Target, a bacterial transcriptional activator domain-containing protein: MPGCKDCAAPWAAIPPATPTCPRRSSGDDPYRLSPSVRCDWNRFLQLAERALPLGPAGLPDLERALALVRGRPFRGRPLPWAEPYQQEMITRIIDVTHTVATYRTPAGPHHDLSAARQAVATGLDVDDAAELLYRDWMRIEAVAGNRQGLHTAVTHVQQVNRALDCSLELATEQLVNDLLNGSSAAVRI

Starting design, an 84-residue minibinder: MSEIYIYFASPEILIEMLREGFKISARRVNGKPVLEVTEPEDGDSETERFFPDNDDGDPTDEEADAIIAELEALLAALEAEAAQ

The two are predicted to dock like this:
């Protein structure tokens, strides 16, 4: 049966050719821009790729990358031939979002719930069905002690899955149970 | 926020947009070089910003002119391909 998380989408298992700015090193490529020129997406990738291996030291670059995101690519126009590139962009943005939330949510030297919320908001603006990011949102509100915010996040992910005729992922069900029934036991990253 | 994240990572996407009747031009908007993509039949326009290869932000007028020239050359090549 169609389910958003039971569909092993081919795009998830098979990487498309990496979408890059026209600045590609392919030898005799007439579409190549000078290395002195950058587009928003190429800058996003540059920042993310150098920052992700650095752990929390990469946070400034990860947050700069998210600041380039202005919403869902090609909003409102069905461009089926562009869809694999759109999905690649969305996947990369969600990964950066989740990483920032992971570093900014727990207590410690990188703690900043405002920054974590901002990151999750950016990612959900790009893909409002990304269940991973609803889990991040729930963790943020649990750490904040914001029970109303936690219930709001749970309601939203339930509404999204109901609209998609999908059940919640097991990880999400476990997190909801832990946070609503187990007080502080599940507030870990 | 009315801005759209529209840059396409490959020339193949831009060629297909041209074949479908989108209009693509290289322009300056508020001093910044952009590719502007306009839907067929007087539809909405979207822009993709371009920058010098540095982390400091806005180009000088000379840098912006150079970027525009490169974008125009790119578009000429893409238009020739799309017409085939």

The site spans the target's Y31–S36 loop, its V37–C39 strand, the helix beginning at D40, and an aromatic patch of F74, W81 and Y85 bordered by R75 and R77. All structures and binding outcomes here come from computer prediction, and none is measured. Mutations are always in the binder, and each design is built from and compared with the incumbent, the best design so far.

## Design 1

Problem: Loop residue A9 grazes target M89, E20 in the first helix hydrogen-bonds to target W81, and E70 in the second helix hydrogen-bonds to the backbone of target S34. Would A9M + E20R + E70Q tighten or loosen the grip on the target?

Solution: Loosen it, by prediction. The binder cannot be placed reliably, so there are no new contacts to explain the result or single out a mutation.

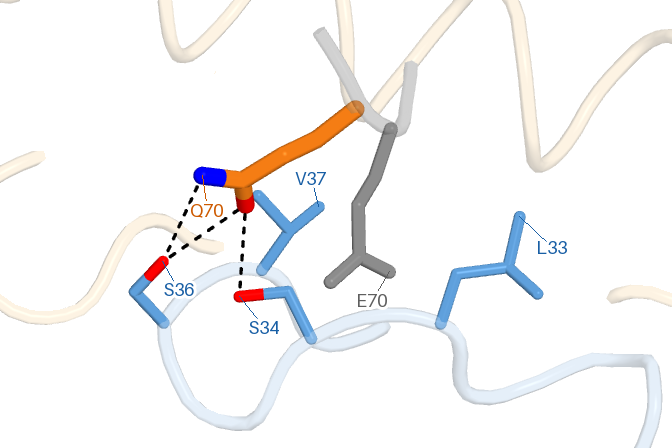
E70Q near target L33, S34, S36 and V37, with the old side chain gray, the new one orange and target residues blue. Here and below, any dashes link polar atoms that lie close in one sampled model; the discussion ignores those that don't recur across predictions.

## Design 2

Problem: E16 in the first helix rests on target W81. F51 in the third strand pairs its backbone with target R38 and touches target C39 and D40. L74 in the second helix meets target Y31 and L33. Weaker or stronger: the binder with E16N + F51Y + L74Y?

Solution: Stronger, as modelled, and this becomes the incumbent. N16 stays against target W81, Y51 adds a hydrogen bond to target D40, and Y74 also reaches target R32. Tyrosine offers both a broad ring and a hydroxyl, which may suit these partly polar surfaces, though the mutations' contributions cannot be separated.

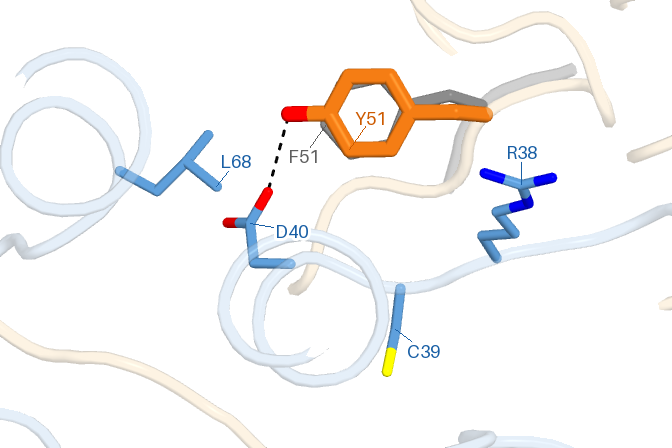
F51Y beside target R38, C39, D40 and L68.

## Design 3

Problem: Helical I13 lies on the target's aromatic patch, and helical A77 on target Y31. Strand residue E48 hydrogen-bonds to the backbone of target D40, while loop residue D53 pairs with target S36 and salt-bridges target R38. Is I13L + E48K + D53E + A77G something I'd regret ordering, binding-wise?

Solution: Probably; predicted binding gets far worse. No dependable arrangement emerges. Glycine may destabilize the helix, or the longer acid may fit poorly, but these are guesses without contacts to support them.

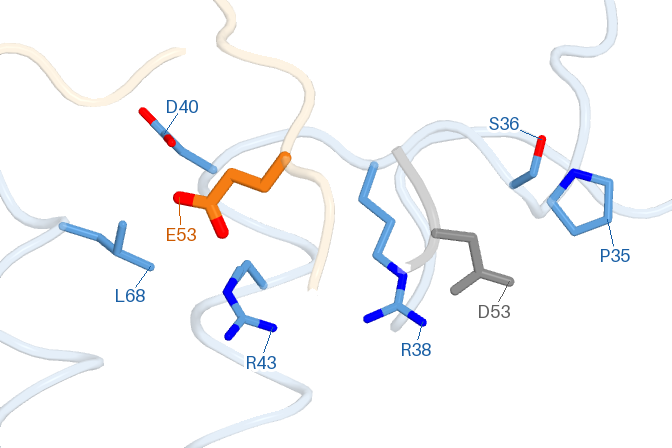
D53E, with the variant laid onto the incumbent's pose, near target S36, R38, D40 and R43.

## Design 4

Problem: Loop residue Y7 leans on target F74, P52 at the third strand's end skims target S36, and D53 holds target S36 and R38. Would Y7F + P52F + D53Q tighten or loosen the grip?

Solution: Loosen it, the prediction says. The binder shifts: F7 pairs its backbone with target W41, F52 covers target V37–C39, and Q53 pairs with target R38 without the salt bridge. Binder P11 loses target Y31 and binder I13 loses target F74, so the new contacts may cost more than they return.

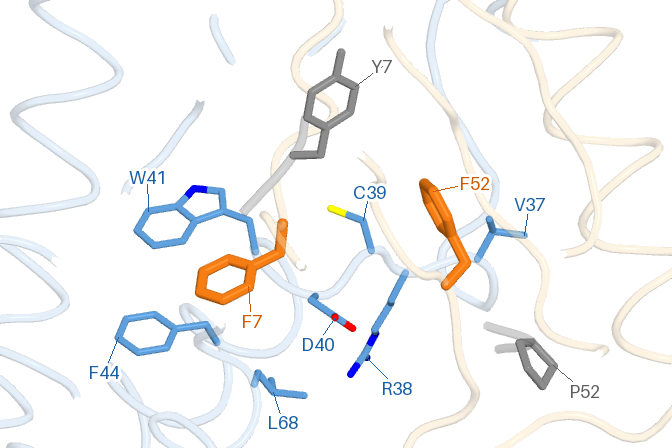
Y7F + P52F among target V37, R38, C39 and W41.

## Design 5

Problem: Y7 touches target F74, its loop neighbor F8 sits against target W41, Y85 and M89, and E46 in the third strand salt-bridges target R75. Weaker or stronger: the binder with Y7F + F8M + E46D?

Solution: Weaker, as computed. The pose moves, and all three new side chains make only glancing contact. Binder E48 picks up a salt bridge to target R75, but positions 44 and 46 lose theirs. Removing the ring at 8 and shortening the acid at 46 are both plausible causes.

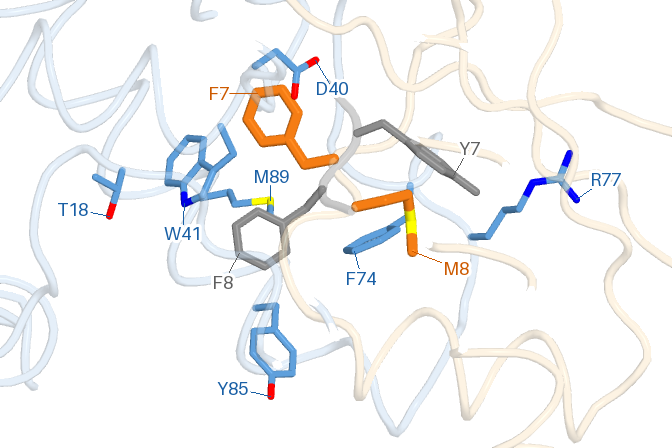
Y7F + F8M near target W41, F74, Y85 and M89.

## Design 6

Problem: E46 salt-bridges target R75, and E48 bonds to the backbone of target D40 despite their like charges. Loop residue D55 engages target R43, Q46 and R50, while A73 in the second helix has no lasting partner. Would I regret ordering E46W + E48V + D55P + A73R?

Solution: No, it improves predicted binding, and all four carry forward. W46 lies against target R75, V48 only brushes target D40, and P55 rests on target R43, with backbone hydrogen bonds to target R43 and R64. R73 bonds to the backbone of target P30 and R32. Less repulsion near target D40 and arginine's long reach may together outweigh the lost salt bridges.

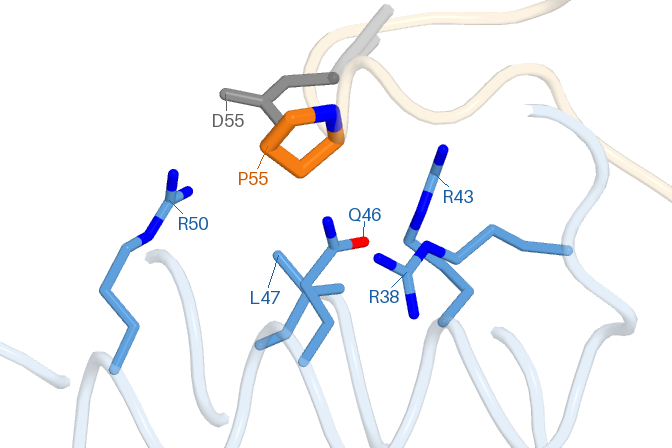
D55P beside target R38, R43, Q46 and R50.

## Design 7

Problem: Y7, in the binder's N-terminal loop, lies against target F74. Would Y7M alone tighten or loosen the grip?

Solution: Tighten it, by a large predicted margin, making this the incumbent. M7 keeps target F74 and adds a backbone hydrogen bond to target D40. Binder I6 gains target D40 and F44, and binder W46 gains target F74. A flexible chain probably lets this loop settle better than a rigid ring does, which also fits the absence of any gain in the Y7F designs.

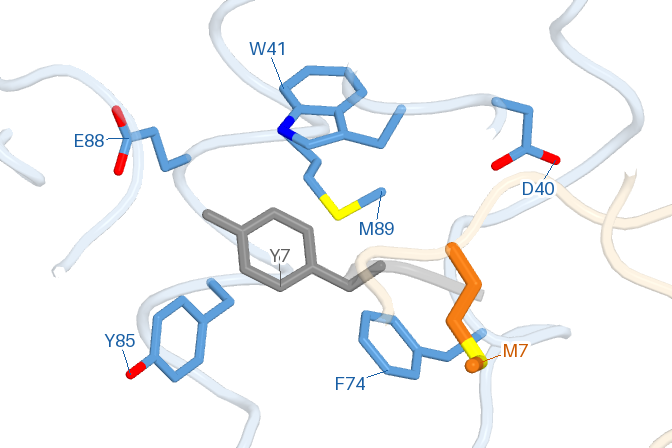
Y7M among target D40, W41, F74 and M89.

## Design 8

Problem: In the same loop, I4 grazes target R70 and F8 touches target W41 and Y85. I6 fills a pocket of target D40, W41, F44, L68, V69, P73 and M89, pairing its backbone with target F74. Weaker or stronger: the binder with I4R + I6L + F8P?

Solution: Neither, by prediction, so the incumbent stays. R4 salt-bridges target D40, and P8 meets target W41, F74 and M89. However, L6 touches less of the pocket and binder M7 loses its backbone hydrogen bond. Gains and losses seem to cancel.

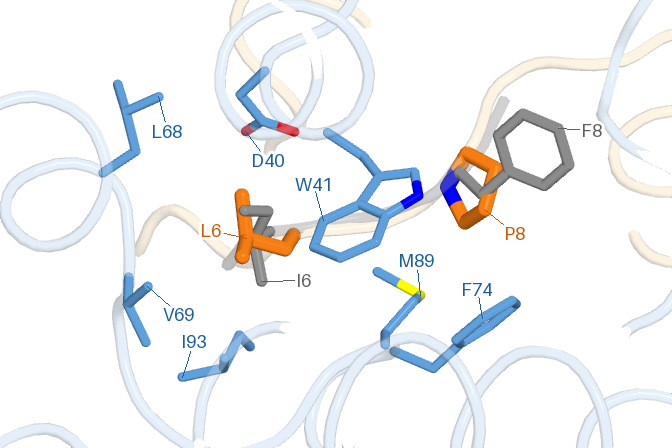
I6L + F8P among target D40, W41, V69, F74 and M89.

## Design 9

Problem: I6 occupies its pocket, and I13 the target's aromatic patch. E39 in the second strand salt-bridges target R75 and R77, and Y51 touches target D40, R43 and L68. Is I6M + I13L + E39H + Y51W an order I'd regret?

Solution: Probably; modelled binding gets much worse. M6 touches only target F74, L13 loses target Y85, H39 trades the salt bridges for a hydrogen bond to target R77, and W51 loses target D40 and R43. The vacated pocket and missing charge are likely contributors, though neither is tested alone.

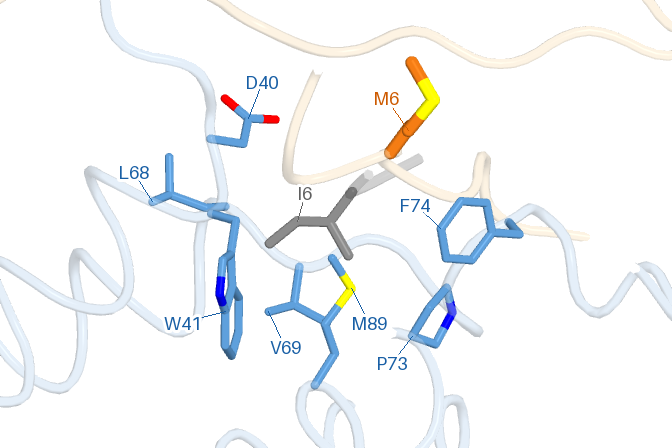
I6M with target W41, L68, V69, F74 and M89.

## Design 10

Problem: Loop residue I4 makes only slight contact with target R70. Would I4R by itself tighten or loosen the grip?

Solution: Loosen it, as modelled. R4 merely skims target R75–R77, without the salt bridge of design 8. Binder I6 loses target D40 and W41, and binder Y5 loses target R75. A positive charge near the target's arginines may unsettle the loop when it finds no acidic partner.

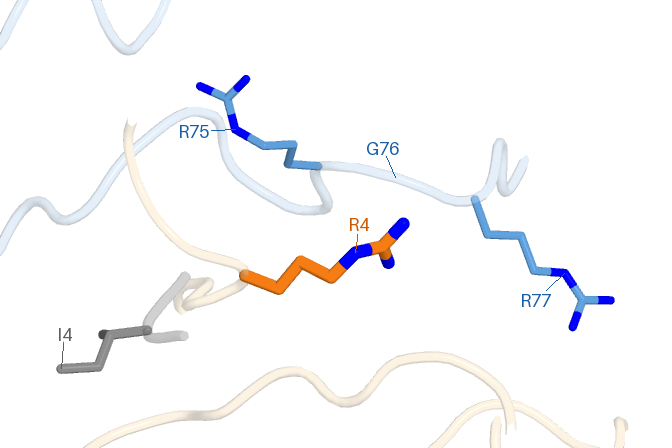
I4R near target R75, G76 and R77, with the old binder laid onto the new pose.

## Design 11

Problem: M17 in the first helix presses against target W81. Weaker or stronger: the binder with M17L?

Solution: Weaker, by prediction. L17 still touches target W81, so the local contacts do not explain it. Elsewhere, binder W46 loses target F74 and binder R49 nears the like-charged target R70, suggesting that the branched side chain subtly alters the fit.

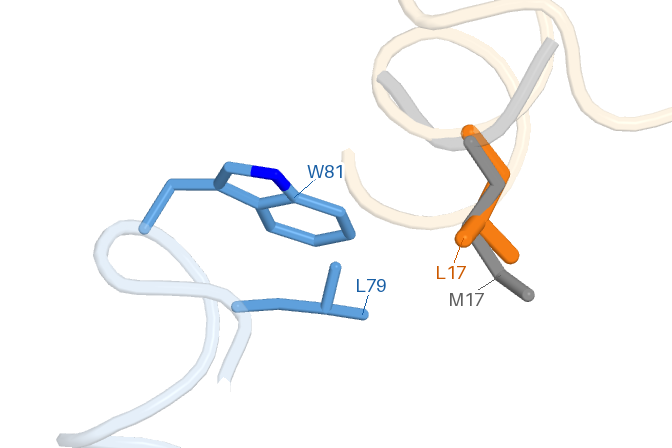
M17L beside target L79 and W81.

## Design 12

Problem: I4 brushes target R70, I13 lies on the target's aromatic patch, and the backbone of P52 hydrogen-bonds to target R43. Would I regret ordering I4R + I13V + P52G?

Solution: Probably; binding is expected to get worse. V13 and G52 keep their predecessors' contacts and R4 hardly engages, but binder I6 loses target M89 and binder W46 loses target F74. Since I4R is unfavorable alone, the two smaller side chains are not necessarily to blame.

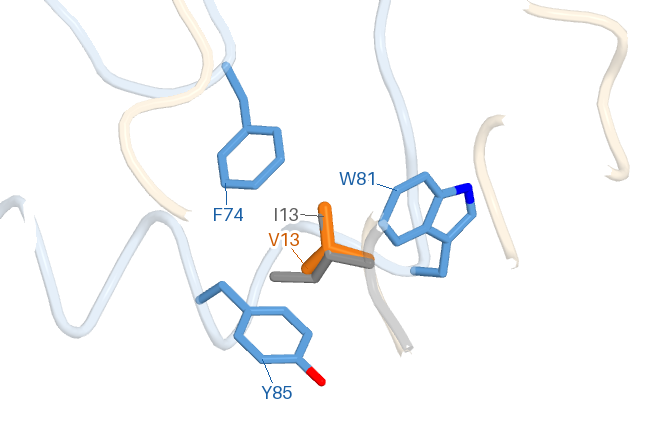
I13V against target F74, W81 and Y85.

## Design 13

Problem: I6 sits in its pocket, A9 touches target C39, N16 meets target W81, and the backbone of loop residue N54 bonds to target R43. Would I6L + A9G + N16E + N54D tighten or loosen the grip?

Solution: Loosen it, as computed. E16 and D54 retain those contacts, while G9 scarcely reaches target C39. L6 gains target I93 and a backbone bond to target D40, but gives up target F44, P73, M89 and the pairing with F74. Binder F8 also loses target W41, so a poorly seated loop is a plausible cause.

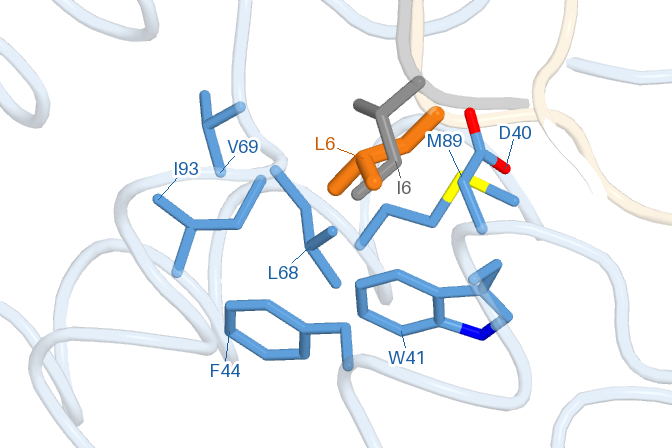
I6L among target D40, W41, F44, L68 and I93.

## Design 14

Problem: T47 in the third strand has no persistent contact with the target. Weaker or stronger: the binder with T47E?

Solution: Neither, in the prediction, and the incumbent stays. E47 also finds no partner, so its charge is probably too remote to matter.

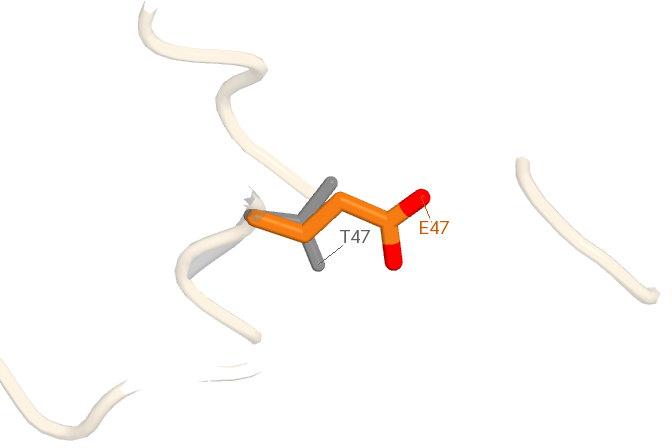
T47E, with no target residue close enough to draw.

## Design 15

Problem: I67 in the second helix rests on target V37. Is I67R something I'd regret ordering?

Solution: Probably; predicted binding falls sharply. R67 still touches target V37 and adds a hydrogen bond to target S36, but the binder shifts. Its I6 loses the backbone pairing with target F74, and its E20 loses the hydrogen bond to target W81. A long, charged side chain at this nonpolar contact apparently disturbs distant parts of the interface.

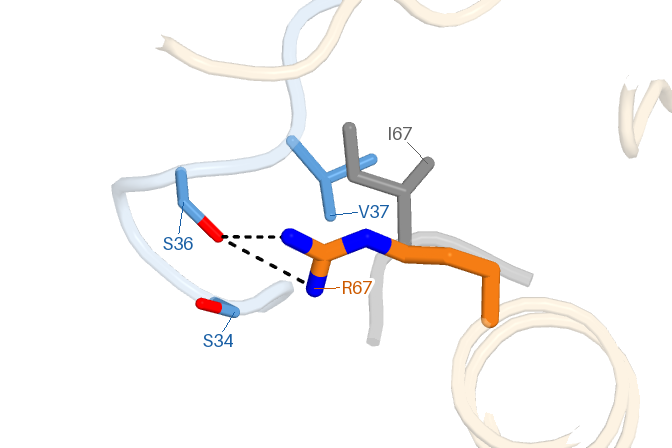
I67R near target S34, S36 and V37.

## What the target wants

The overall best is design 7, carrying Y7M + E16N + E46W + E48V + F51Y + D55P + A73R + L74Y. It is predicted to bind far better than the start, with a confidently modelled interface.

Its sequence: MSEIYIMFASPEILINMLREGFKISARRVNGKPVLEVTEPEDGDSWTVRFYPDNPDGDPTDEEADAIIAELERYLAALEAEAAQ

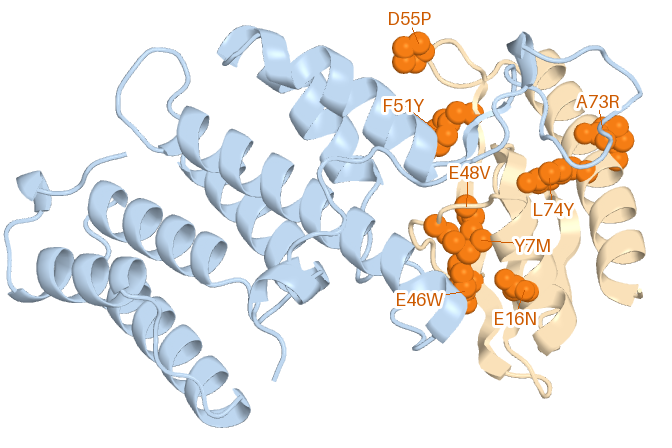
The whole final complex, with the target pale blue, the binder pale orange and side chains that differ from the start as orange spheres.

The predictions favor a closely seated, hydrophobic N-terminal loop. Isoleucine at binder position 6 engages the pocket around target W41, F44 and L68 more fully than leucine or methionine, and flexible methionine at 7, against target F74, is the one gain traced to a single mutation.

They also favor nonpolar I13 and M17 on the target's aromatic patch and I67 on target V37. Binder R49, Y51 and D53 pair their backbones along the target's S36–D40 stretch, while acids at binder positions 39, 44 and 53 meet target arginines. Binder N16, W46, V48, Y51, P55, R73 and Y74 belong to favorable combinations, though their individual worth is unknown.

The predictions argue against arginine at 67, arginine alone at 4, and leucine at 17. More broadly, they disfavor changes that win a local contact while dislodging binder I6 or shifting the pose.